Mutational analysis of a minibinder against deoxyuridine 5'-triphosphate nucleotidohydrolase

The target was deoxyuridine 5'-triphosphate nucleotidohydrolase.

Target sequence: MKIKIIKLTESAQVPRYSHADDAGLDLFAIEAQKILPGASALIPTGIAIELPQGTEAQVRPRSGLALKHSITVLNSPGTIDAGYRGEIGVILINHGQETFQVVEGMKIAQMVIAPIMRAEIEEVTELSATQRGEGGFGSTGYA

Starting binder sequence: RRDVASMTVDELVAAFSELSNASFLRAWLTGEPLPDPRLPIAHRKLYYEVKRLVGGGEPLPPDTERRAREAVRTLLREAAAQ

Modelled complex:
């Protein structure tokens, strides 16, 4: 599967897998920005993508930022639809007590490419019976 | 309501930066398709070009200034359509 990527400016970094086993492509900030405690900010990446039909891109937080700085992606997983051609942005929120400094070129998120399924919706008045039935929250007890 | 043609270069740069960033944020928040899918890219490329030139302390080239004025007209029209 190929994803087309354009840079909106020369200093933008193309998303890449840092390690062979990574599930997500690194996303990089194109410009510096401060995020005050409790605040959120839209961080531009300087890139746009073209996804294949039948796929989405999910913007997910980096675990290091979450653990060390209480920074996450506010709308995680942020869905990028296959038809979206605008600049990719990352909405970071600072749950910490200190101002977080985004610097140019910082890895601020990851982007996971996933297939999608489109459902046909059938409205019914009854659902089929199962052993679980309406007991989806442990109705069969501890075992 | 400002007449874009009468904006000074400083006013133009400030207006363009504000409107381009607001358009970017709006597209991200709403997910609504634009009439021309290339429009968001063109405005953002120009935004980064203007930012680089201003940061370098050089006057805007006449062609860049003209494109920025046209972009501001378009972005104001889009904002008014809300």
């Amino acid at each position: 599967m190929k994803i087309k990527i354009i840079k909106l400016t020369e200093s933008a970094q193309v998303p890449r897998y840092s390690h062979a086993d990574d599930a997500g492509l690194d996303l990089f900030a194109i410009e510096a920005q401060k995020i005050l405690p409790g605040a959120s900010a839209l961080i531009p990446t300087g890139i746009a993508i073209e996804l294949p039909q039948g796929t989405e891109a999910q913007v997910r937080p980096r675990s290091g930022l979450a653990l060390k700085h209480s920074i996450t992606v506010l709308n995680s997983p942020g869905t990028i639809d296959a038809g979206y051609r605008g600049e990719i942005g990352v909405i970071l929120i600072n749950h910490g007590q200190e101002t977080f400094q985004v610097v140019e070129g910082m890895k601020i998120a990851q982007m996971v490419i996933a297939p999608i399924m489109r459902a046909e919706i059938e409205e019914v008045t009854e659902l089929s019976a199962t052993q679980r039935g309406e007991g989806g929250f442990g109705s069969t007890g501890y075992a | 309501r400002r007449d874009v043609a009468s904006m000074t270069v400083d006013e133009l740069v400030a207006a363009f930066s504000e409107l381009s960033n607001a358009s970017f944020l709006r597209a991200w928040l709403t997910g609504e398709p634009l009439p021309d899918p290339r429009l968001p890219i063109a405005h953002r490329k120009l935004y980064y070009e203007v930012k680089r030139l201003v940061g370098g302390g050089e006057p805007l080239p006449p062609d860049t200034e003209r494109r920025a004025r046209e972009a501001v007209r378009t972005l104001l029209r889009e904002a008014a359509a809300q």

All structures and binding changes described here were computed by a predictive model, not measured.

1. The first mutant of the starting binder combined Trp28Val, Pro37Tyr and Arg44Lys. Trp28 had covered a hydrophobic target patch including Leu42, Ile80, Tyr84 and Ile88, Pro37 had touched target Arg85, and Arg44 had formed a salt bridge with target Glu87. Predicted binding fell sharply. No reliable pose emerged, but valine was probably too small to replace the indole ring.

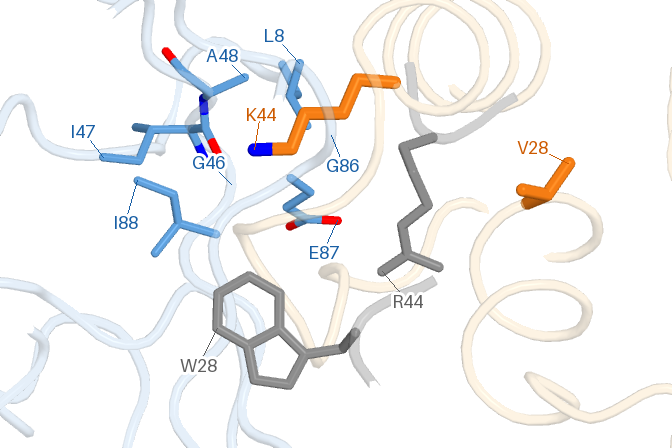
Trp28Val and Arg44Lys overlaid on the starting pose, with old side chains in gray, new ones in orange, and target residues, including Leu8, Glu87 and Ile88, in blue. Throughout, dashed lines are the polar contacts of just the one model drawn; some don't hold up in repeat predictions, and the text doesn't count them.

2. Ile41Trp enlarged a side chain lying against target Ile6, Leu8 and Gly86, while Arg44Ser shortened the partner of target Glu87. The calculation disfavored the pair. The binder's placement was uncertain, leaving crowding and a lost charge pair as possible causes.

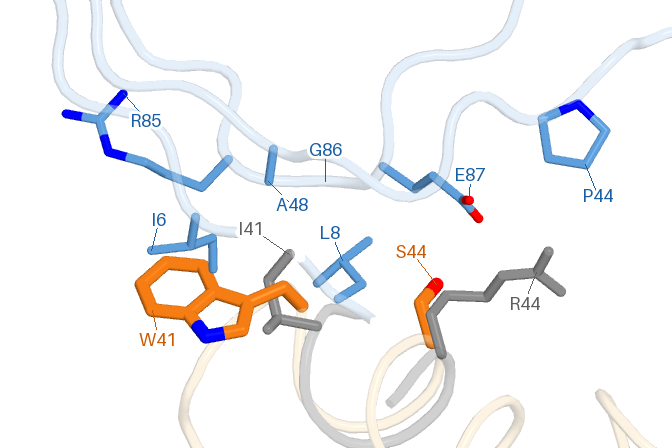
Ile41Trp and Arg44Ser near target Ile6, Leu8, Gly86 and Glu87.

3. Phe24Leu replaced a ring resting on target Leu42, Pro44 and Glu87 through Gly89, and Arg44Thr removed the charge facing Glu87. Binding was predicted to diminish greatly. Without a dependable pose, the loss could not be traced to particular contacts.

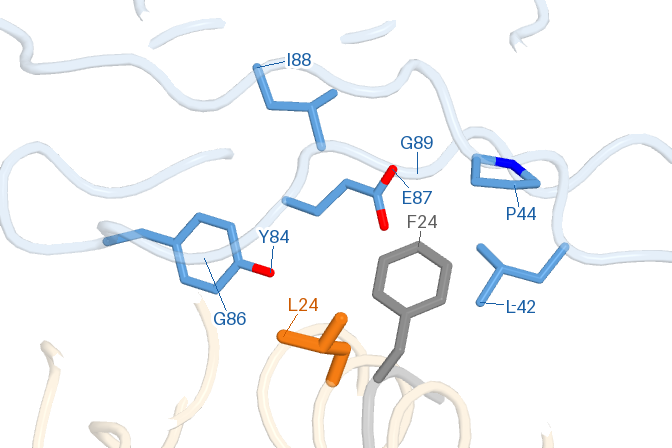
Phe24Leu beside target Leu42, Pro44 and Glu87.

4. Leu25Asp, Arg44Ala and Lys45Asp altered residues that had touched target Leu42, Glu87 and Leu8, respectively. This mutant was strongly disfavored. Its contacts could not be assigned, although carboxylates would be expected to suit the two target leucines poorly.

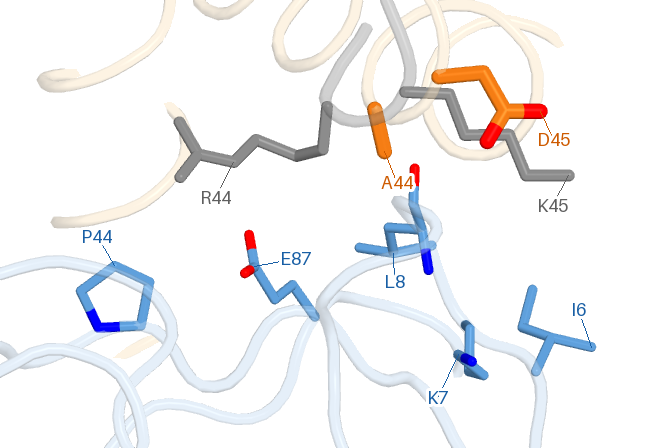
Arg44Ala and Lys45Asp overlaid on the starting pose near target Leu8 and Glu87.

5. Ile41Ser, Arg44Gln and Tyr48Ile all lay in the binder's second helix, facing the target around Leu8 and Glu87. Tyr48 had hydrogen-bonded to Glu87 and also reached target Thr9, Ile30 and Gly46. Computed binding dropped steeply, so the starting binder remained the best design so far. No pose was trustworthy, but isoleucine cannot reproduce a tyrosine's side-chain hydrogen bond.

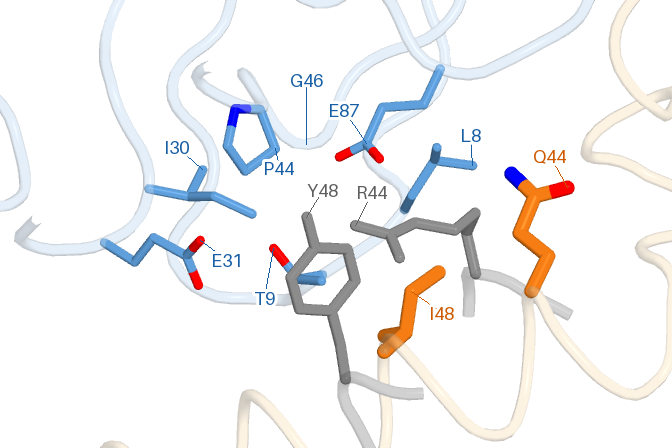
Tyr48Ile and Arg44Gln with target Leu8, Thr9, Ile30 and Glu87.

6. Gly31Gln, in the loop after the binder's first helix, and Pro40Tyr, in the second helix, replaced residues with no persistent target contact. They were predicted to boost binding greatly, and both were carried forward. Gln31 hydrogen-bonded to the target backbone at Thr79 and Asp81 and leaned on Tyr84, while Tyr40 lay over target Gly86 and bonded to the Glu87 backbone. Binder Leu34 also gained contact with target Arg85, and binder Ile41 left Gly86. Supplying partners for exposed backbone groups probably helped, though neither mutation was tested alone.

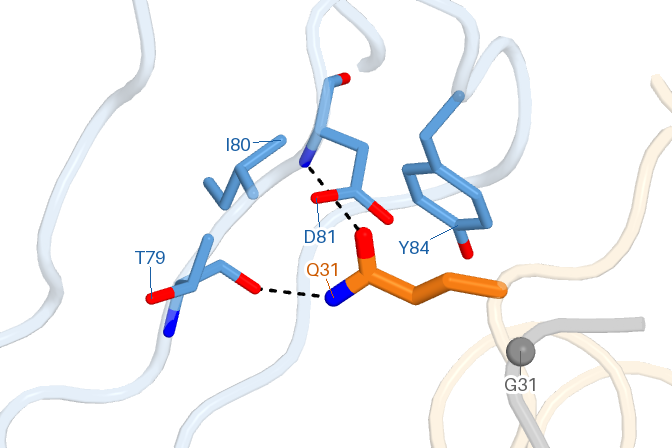
Gly31Gln with target Thr79, Ile80, Asp81 and Tyr84.

7. Phe24Leu removed the ring beside target Leu42 and Pro44, and Tyr40Trp enlarged the one at target Gly86 and Glu87. Relative to the best design so far, the calculation strongly disfavored them. Leu24 made no lasting contact, and Trp40 stayed on Gly86 but bonded to the target backbone at Arg85 instead. Several contacts elsewhere also vanished, suggesting a wider disturbance of the fit.

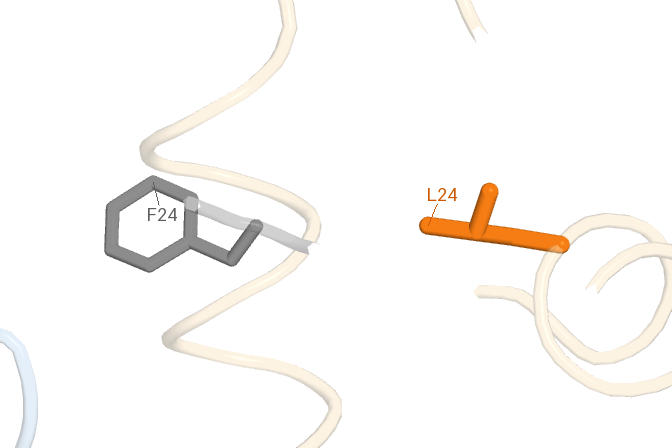
Phe24Leu, with the earlier binder overlaid on the mutant's pose and no target residue near enough to draw.

8. Phe24Leu, again facing target Leu42 and Pro44, was next paired with Gln31Lys, at the residue bonded to target Thr79 and Asp81. A large loss of binding was predicted. Leu24 reached only target Leu42 and Glu87, and Lys31 kept only the Thr79 bond. Leucine apparently covered too little surface, and a lysine side chain, unlike an amide, cannot both donate and accept hydrogen bonds.

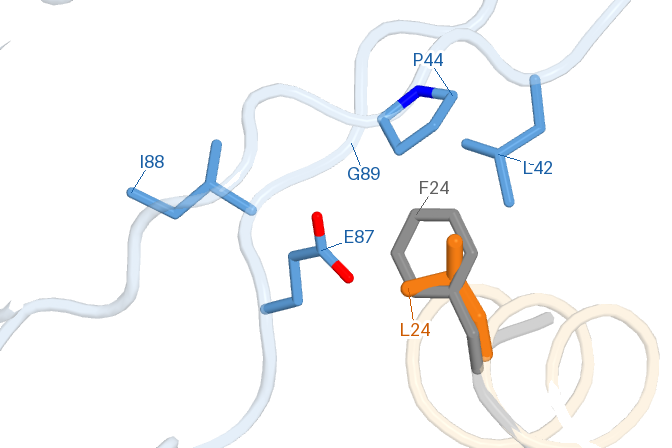
Phe24Leu among target Leu42, Pro44, Glu87, Ile88 and Gly89.

9. Phe24Tyr added a hydroxyl to the ring spanning target Leu42, Pro44 and Glu87 through Gly89. It came with Leu29Met and Leu34Gly, whose leucines had grazed target Ile91 and rested on target Arg85, respectively. Modelled binding diminished. Tyr24 lost target Ile88 and Gly89, and neither Met29 nor Gly34 held a contact. The hydroxyl may have fitted poorly, or glycine may have loosened the loop.

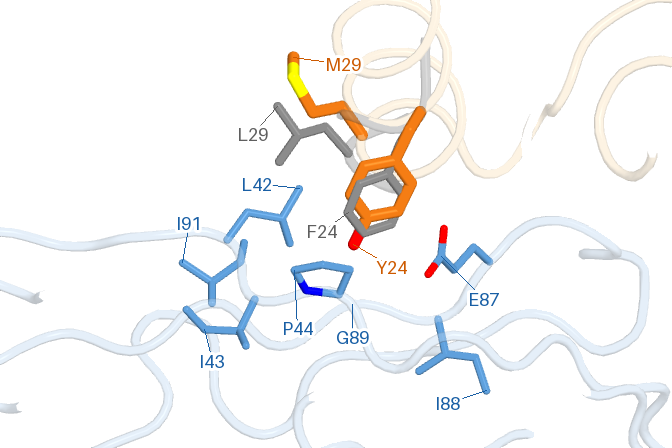
Phe24Tyr and Leu29Met with target Leu42, Pro44, Glu87 and Ile91.

10. Leu25Ala trimmed a contact with target Leu42, Trp28Tyr changed the ring on the hydrophobic patch, and Leu76Arg altered a noncontacting site in the third helix. The calculation favored this mutant, which became the best design so far. Ala25 only brushed Leu42. Tyr28 gave up target Val59, Ile80 and Ile91 but hydrogen-bonded to the Gly89 backbone and, through its own backbone, to Tyr84. These bonds may have offset the lost packing, although the source of the gain was not isolated.

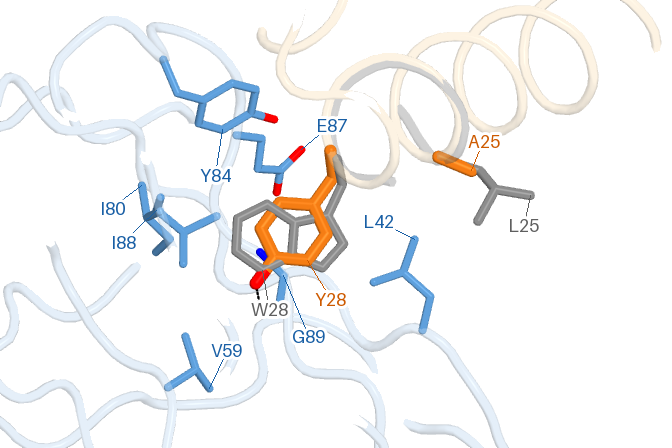
Trp28Tyr and Leu25Ala with target Leu42, Ile80, Tyr84 and Gly89.

11. Tyr28Trp reverted the residue bonded to target Tyr84 and Gly89, alongside Thr8Ser and Glu65Leu at noncontacting sites. Predicted binding was essentially unchanged, and the mutations were not kept. Trp28 regained its broader packing, while binder Gln31 lost its bond to target Thr79 and binder Leu34 left target Arg85. Either ring therefore seemed acceptable, which cautioned against crediting tyrosine alone for the preceding gain.

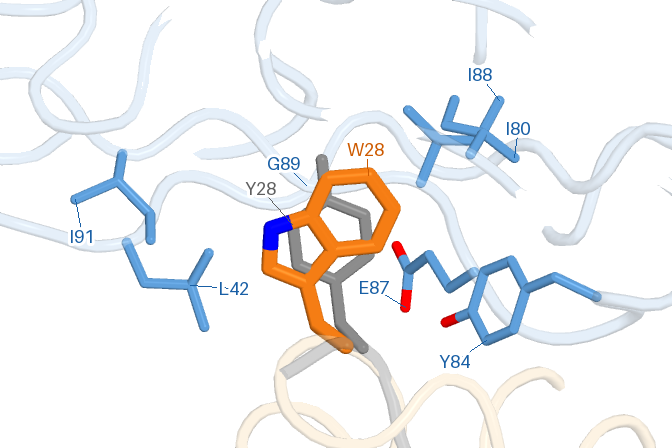
Tyr28Trp against target Leu42, Ile80, Tyr84, Ile88 and Ile91.

12. Phe24His and Tyr48Asn replaced the rings lying on target Leu42 and Pro44 and on target Leu8 and Ile30, respectively. The pair was heavily disfavored. His24 bonded to the target backbone at Glu87 but lost Ile88 and Gly89, and Asn48 reached only target Leu8 and Thr9. New hydrogen bonds apparently could not repay the lost aromatic packing.

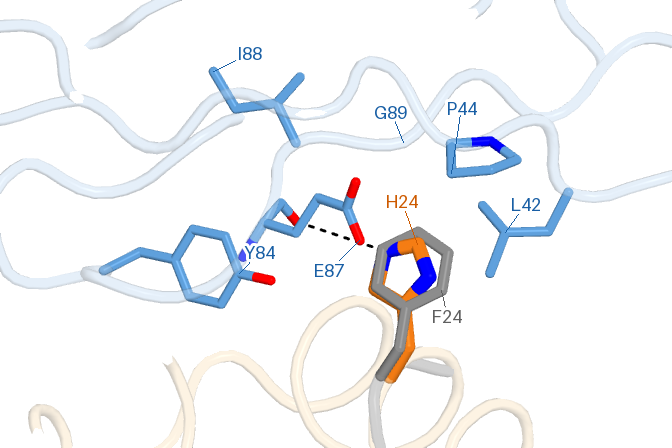
Phe24His beside target Leu42, Pro44 and Glu87.

13. Gln31Phe, Leu34Tyr and Arg44Lys changed the partners of the target's Thr79 and Asp81 backbone, Arg85 and Glu87, respectively. Together they were predicted to diminish binding severely. Lys44 preserved the salt bridge, but Phe31 merely skimmed the target and Tyr34 made no stable contact. The loop mutations were thus the likelier cause, particularly as a phenyl ring cannot replace an amide's hydrogen bonds.

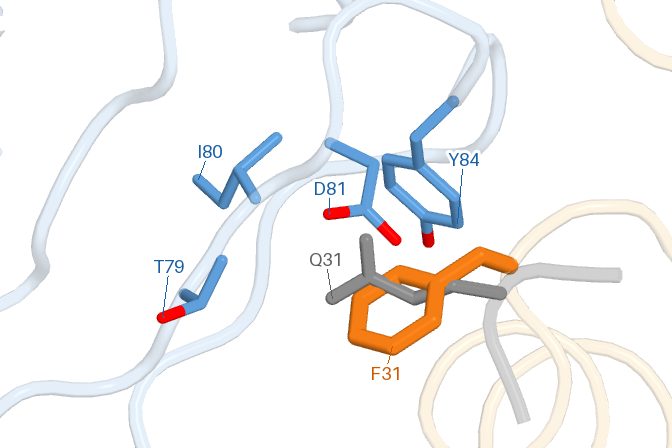
Gln31Phe near target Thr79, Ile80, Asp81 and Tyr84.

14. Phe24Asn removed the ring on target Leu42 and Pro44, and Arg44Tyr replaced the residue touching target Leu8 and Glu87. Computed binding was much weaker. Asn24 made only a hydrogen bond to Glu87, and Tyr44 retained only Leu8. Lost packing and the missing salt bridge may both have contributed.

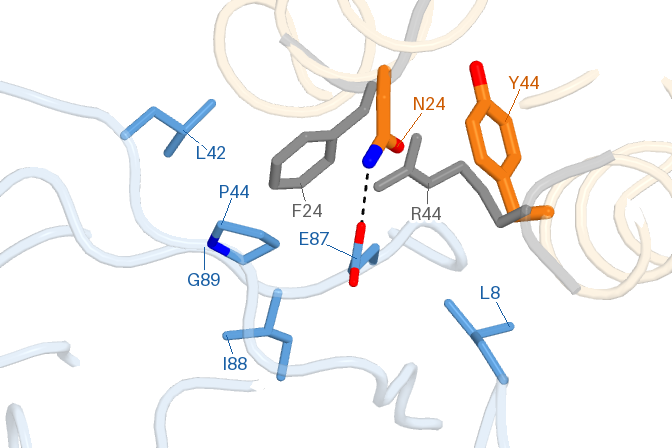
Phe24Asn and Arg44Tyr with target Leu8, Leu42, Pro44 and Glu87.

15. Ala25Trp enlarged a residue that scarcely reached target Leu42, while Leu34Glu put an acid where leucine had met target Arg85. The calculation disfavored the combination. Trp25 settled against Leu42, but binder Phe24 lost target Ile88, and Glu34 formed no lasting salt bridge. The added bulk may have nudged the neighboring ring aside.

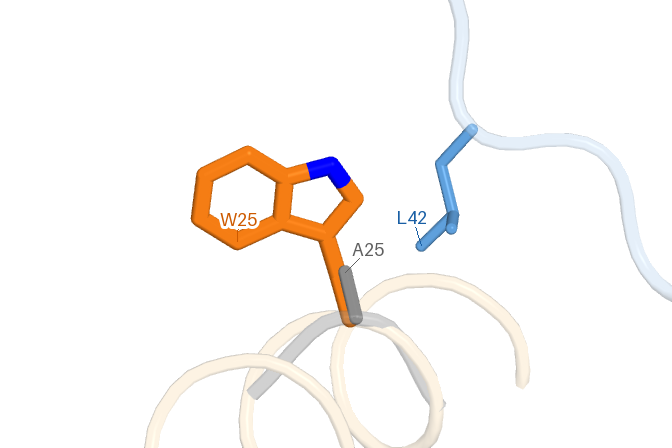
Ala25Trp beside target Leu42.

16. Ala25Leu and Leu29Phe enlarged residues in marginal contact with target Leu42 and Ile91, respectively. Predicted binding declined. Leu25 regained Leu42, Phe29 found no consistent partner, and binder Gln31 lost its bond to target Thr79. Larger groups on the first helix may again have shifted its seating.

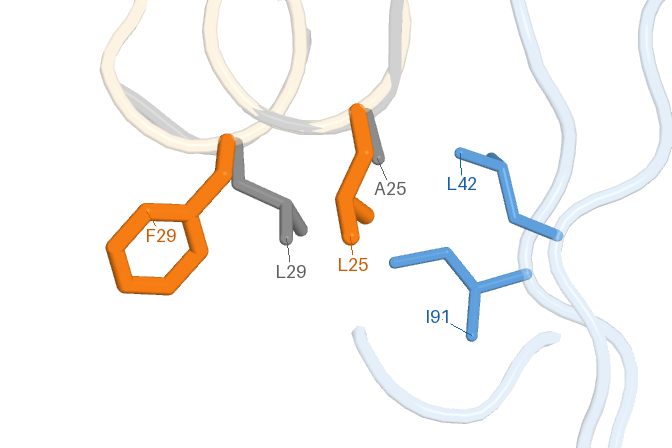
Ala25Leu and Leu29Phe with target Leu42 and Ile91.

17. Arg26Glu and Glu32Ala changed charged residues that had no regular contact with the target. The calculation was indifferent, and neither was retained. The new side chains also stayed clear of the interface, which probably explained the tolerance.

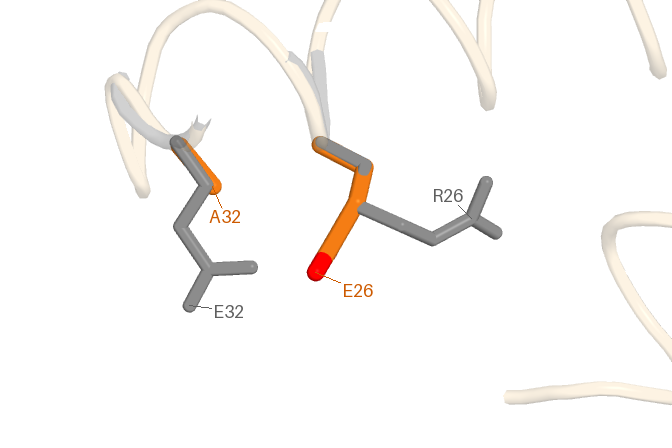
Arg26Glu and Glu32Ala, with no target residue near enough to draw.

18. Ala27Leu and Pro37Gln lengthened residues that lightly touched target Tyr84 and Arg85, respectively. Modelled binding hardly moved, and the best design so far stood. Both side chains now rested against those partners, so the added contact brought no evident benefit.

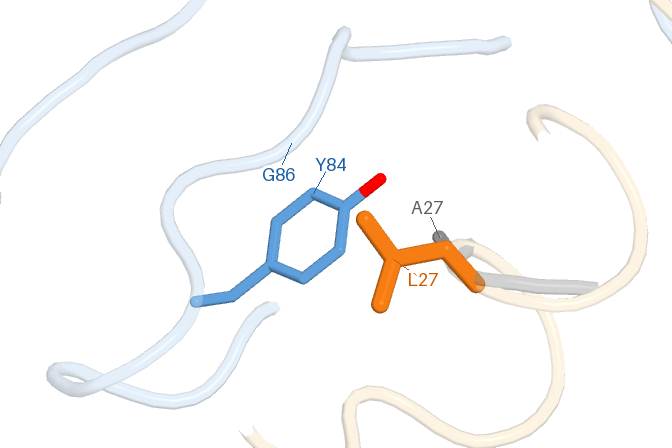
Ala27Leu near target Tyr84 and Gly86.

19. Leu29Phe, Lys45Leu and Lys51His replaced residues that had, in turn, grazed target Ile91, lain on target Leu8 and formed a salt bridge with target Glu31. The mutant was strongly disfavored. It could not be placed reliably, but histidine, shorter and mostly neutral, would be a poor substitute in that salt bridge.

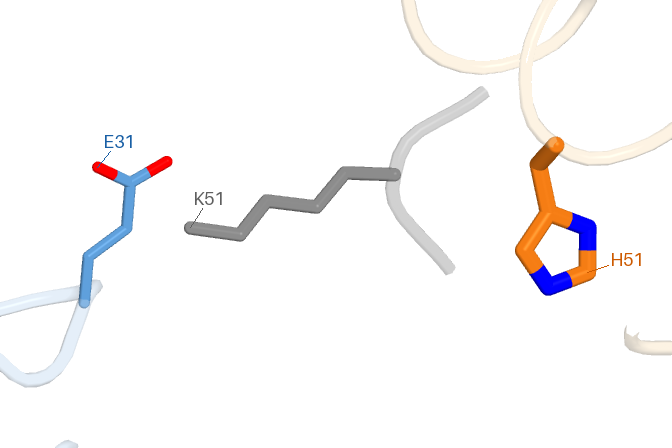
Lys51His overlaid on the earlier design's pose beside target Glu31.

The best design overall was mutant 10, which carried Leu25Ala, Trp28Tyr, Gly31Gln, Pro40Tyr and Leu76Arg. Its interface was modelled with confidence, and it was predicted to bind far better than the starting binder.

Final binder sequence: RRDVASMTVDELVAAFSELSNASFARAYLTQEPLPDPRLYIAHRKLYYEVKRLVGGGEPLPPDTERRAREAVRTLRREAAAQ

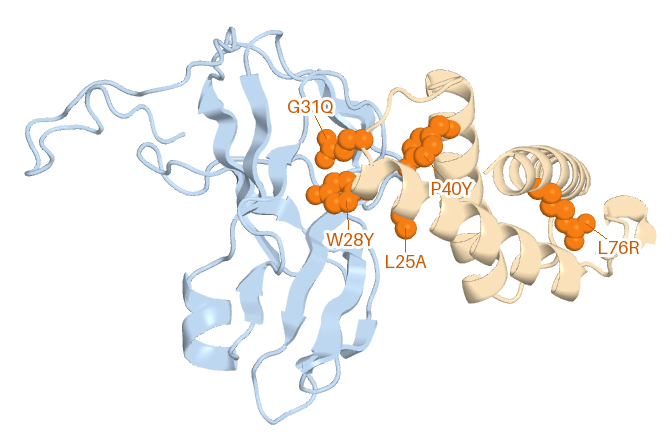
The final complex, with the target in pale blue, the binder in pale orange and side chains differing from the start as orange spheres.

Because mutations always came in groups, the preferences at single positions remained inferences. The predictions favored a binder with phenylalanine at position 24 and tyrosine or tryptophan at 28, covering target Leu42, Ile88 and Gly89. They also favored binder Gln31 and Tyr40 as hydrogen-bonding partners for the target backbone, with binder Leu34 against target Arg85. Along the binder's second helix, the preferred design laid Ile41, Lys45 and Tyr48 on target Leu8, and set the positive charges of Arg44 and Lys51 against target Glu87 and Glu31, supported by hydrogen bonds from binder Tyr48 and Tyr47. The calculation disfavored combinations that made binder position 24 smaller or more polar, removed the ring at 28 or 48, replaced Gln31 or Leu34, enlarged Ala25, or gave up either salt bridge.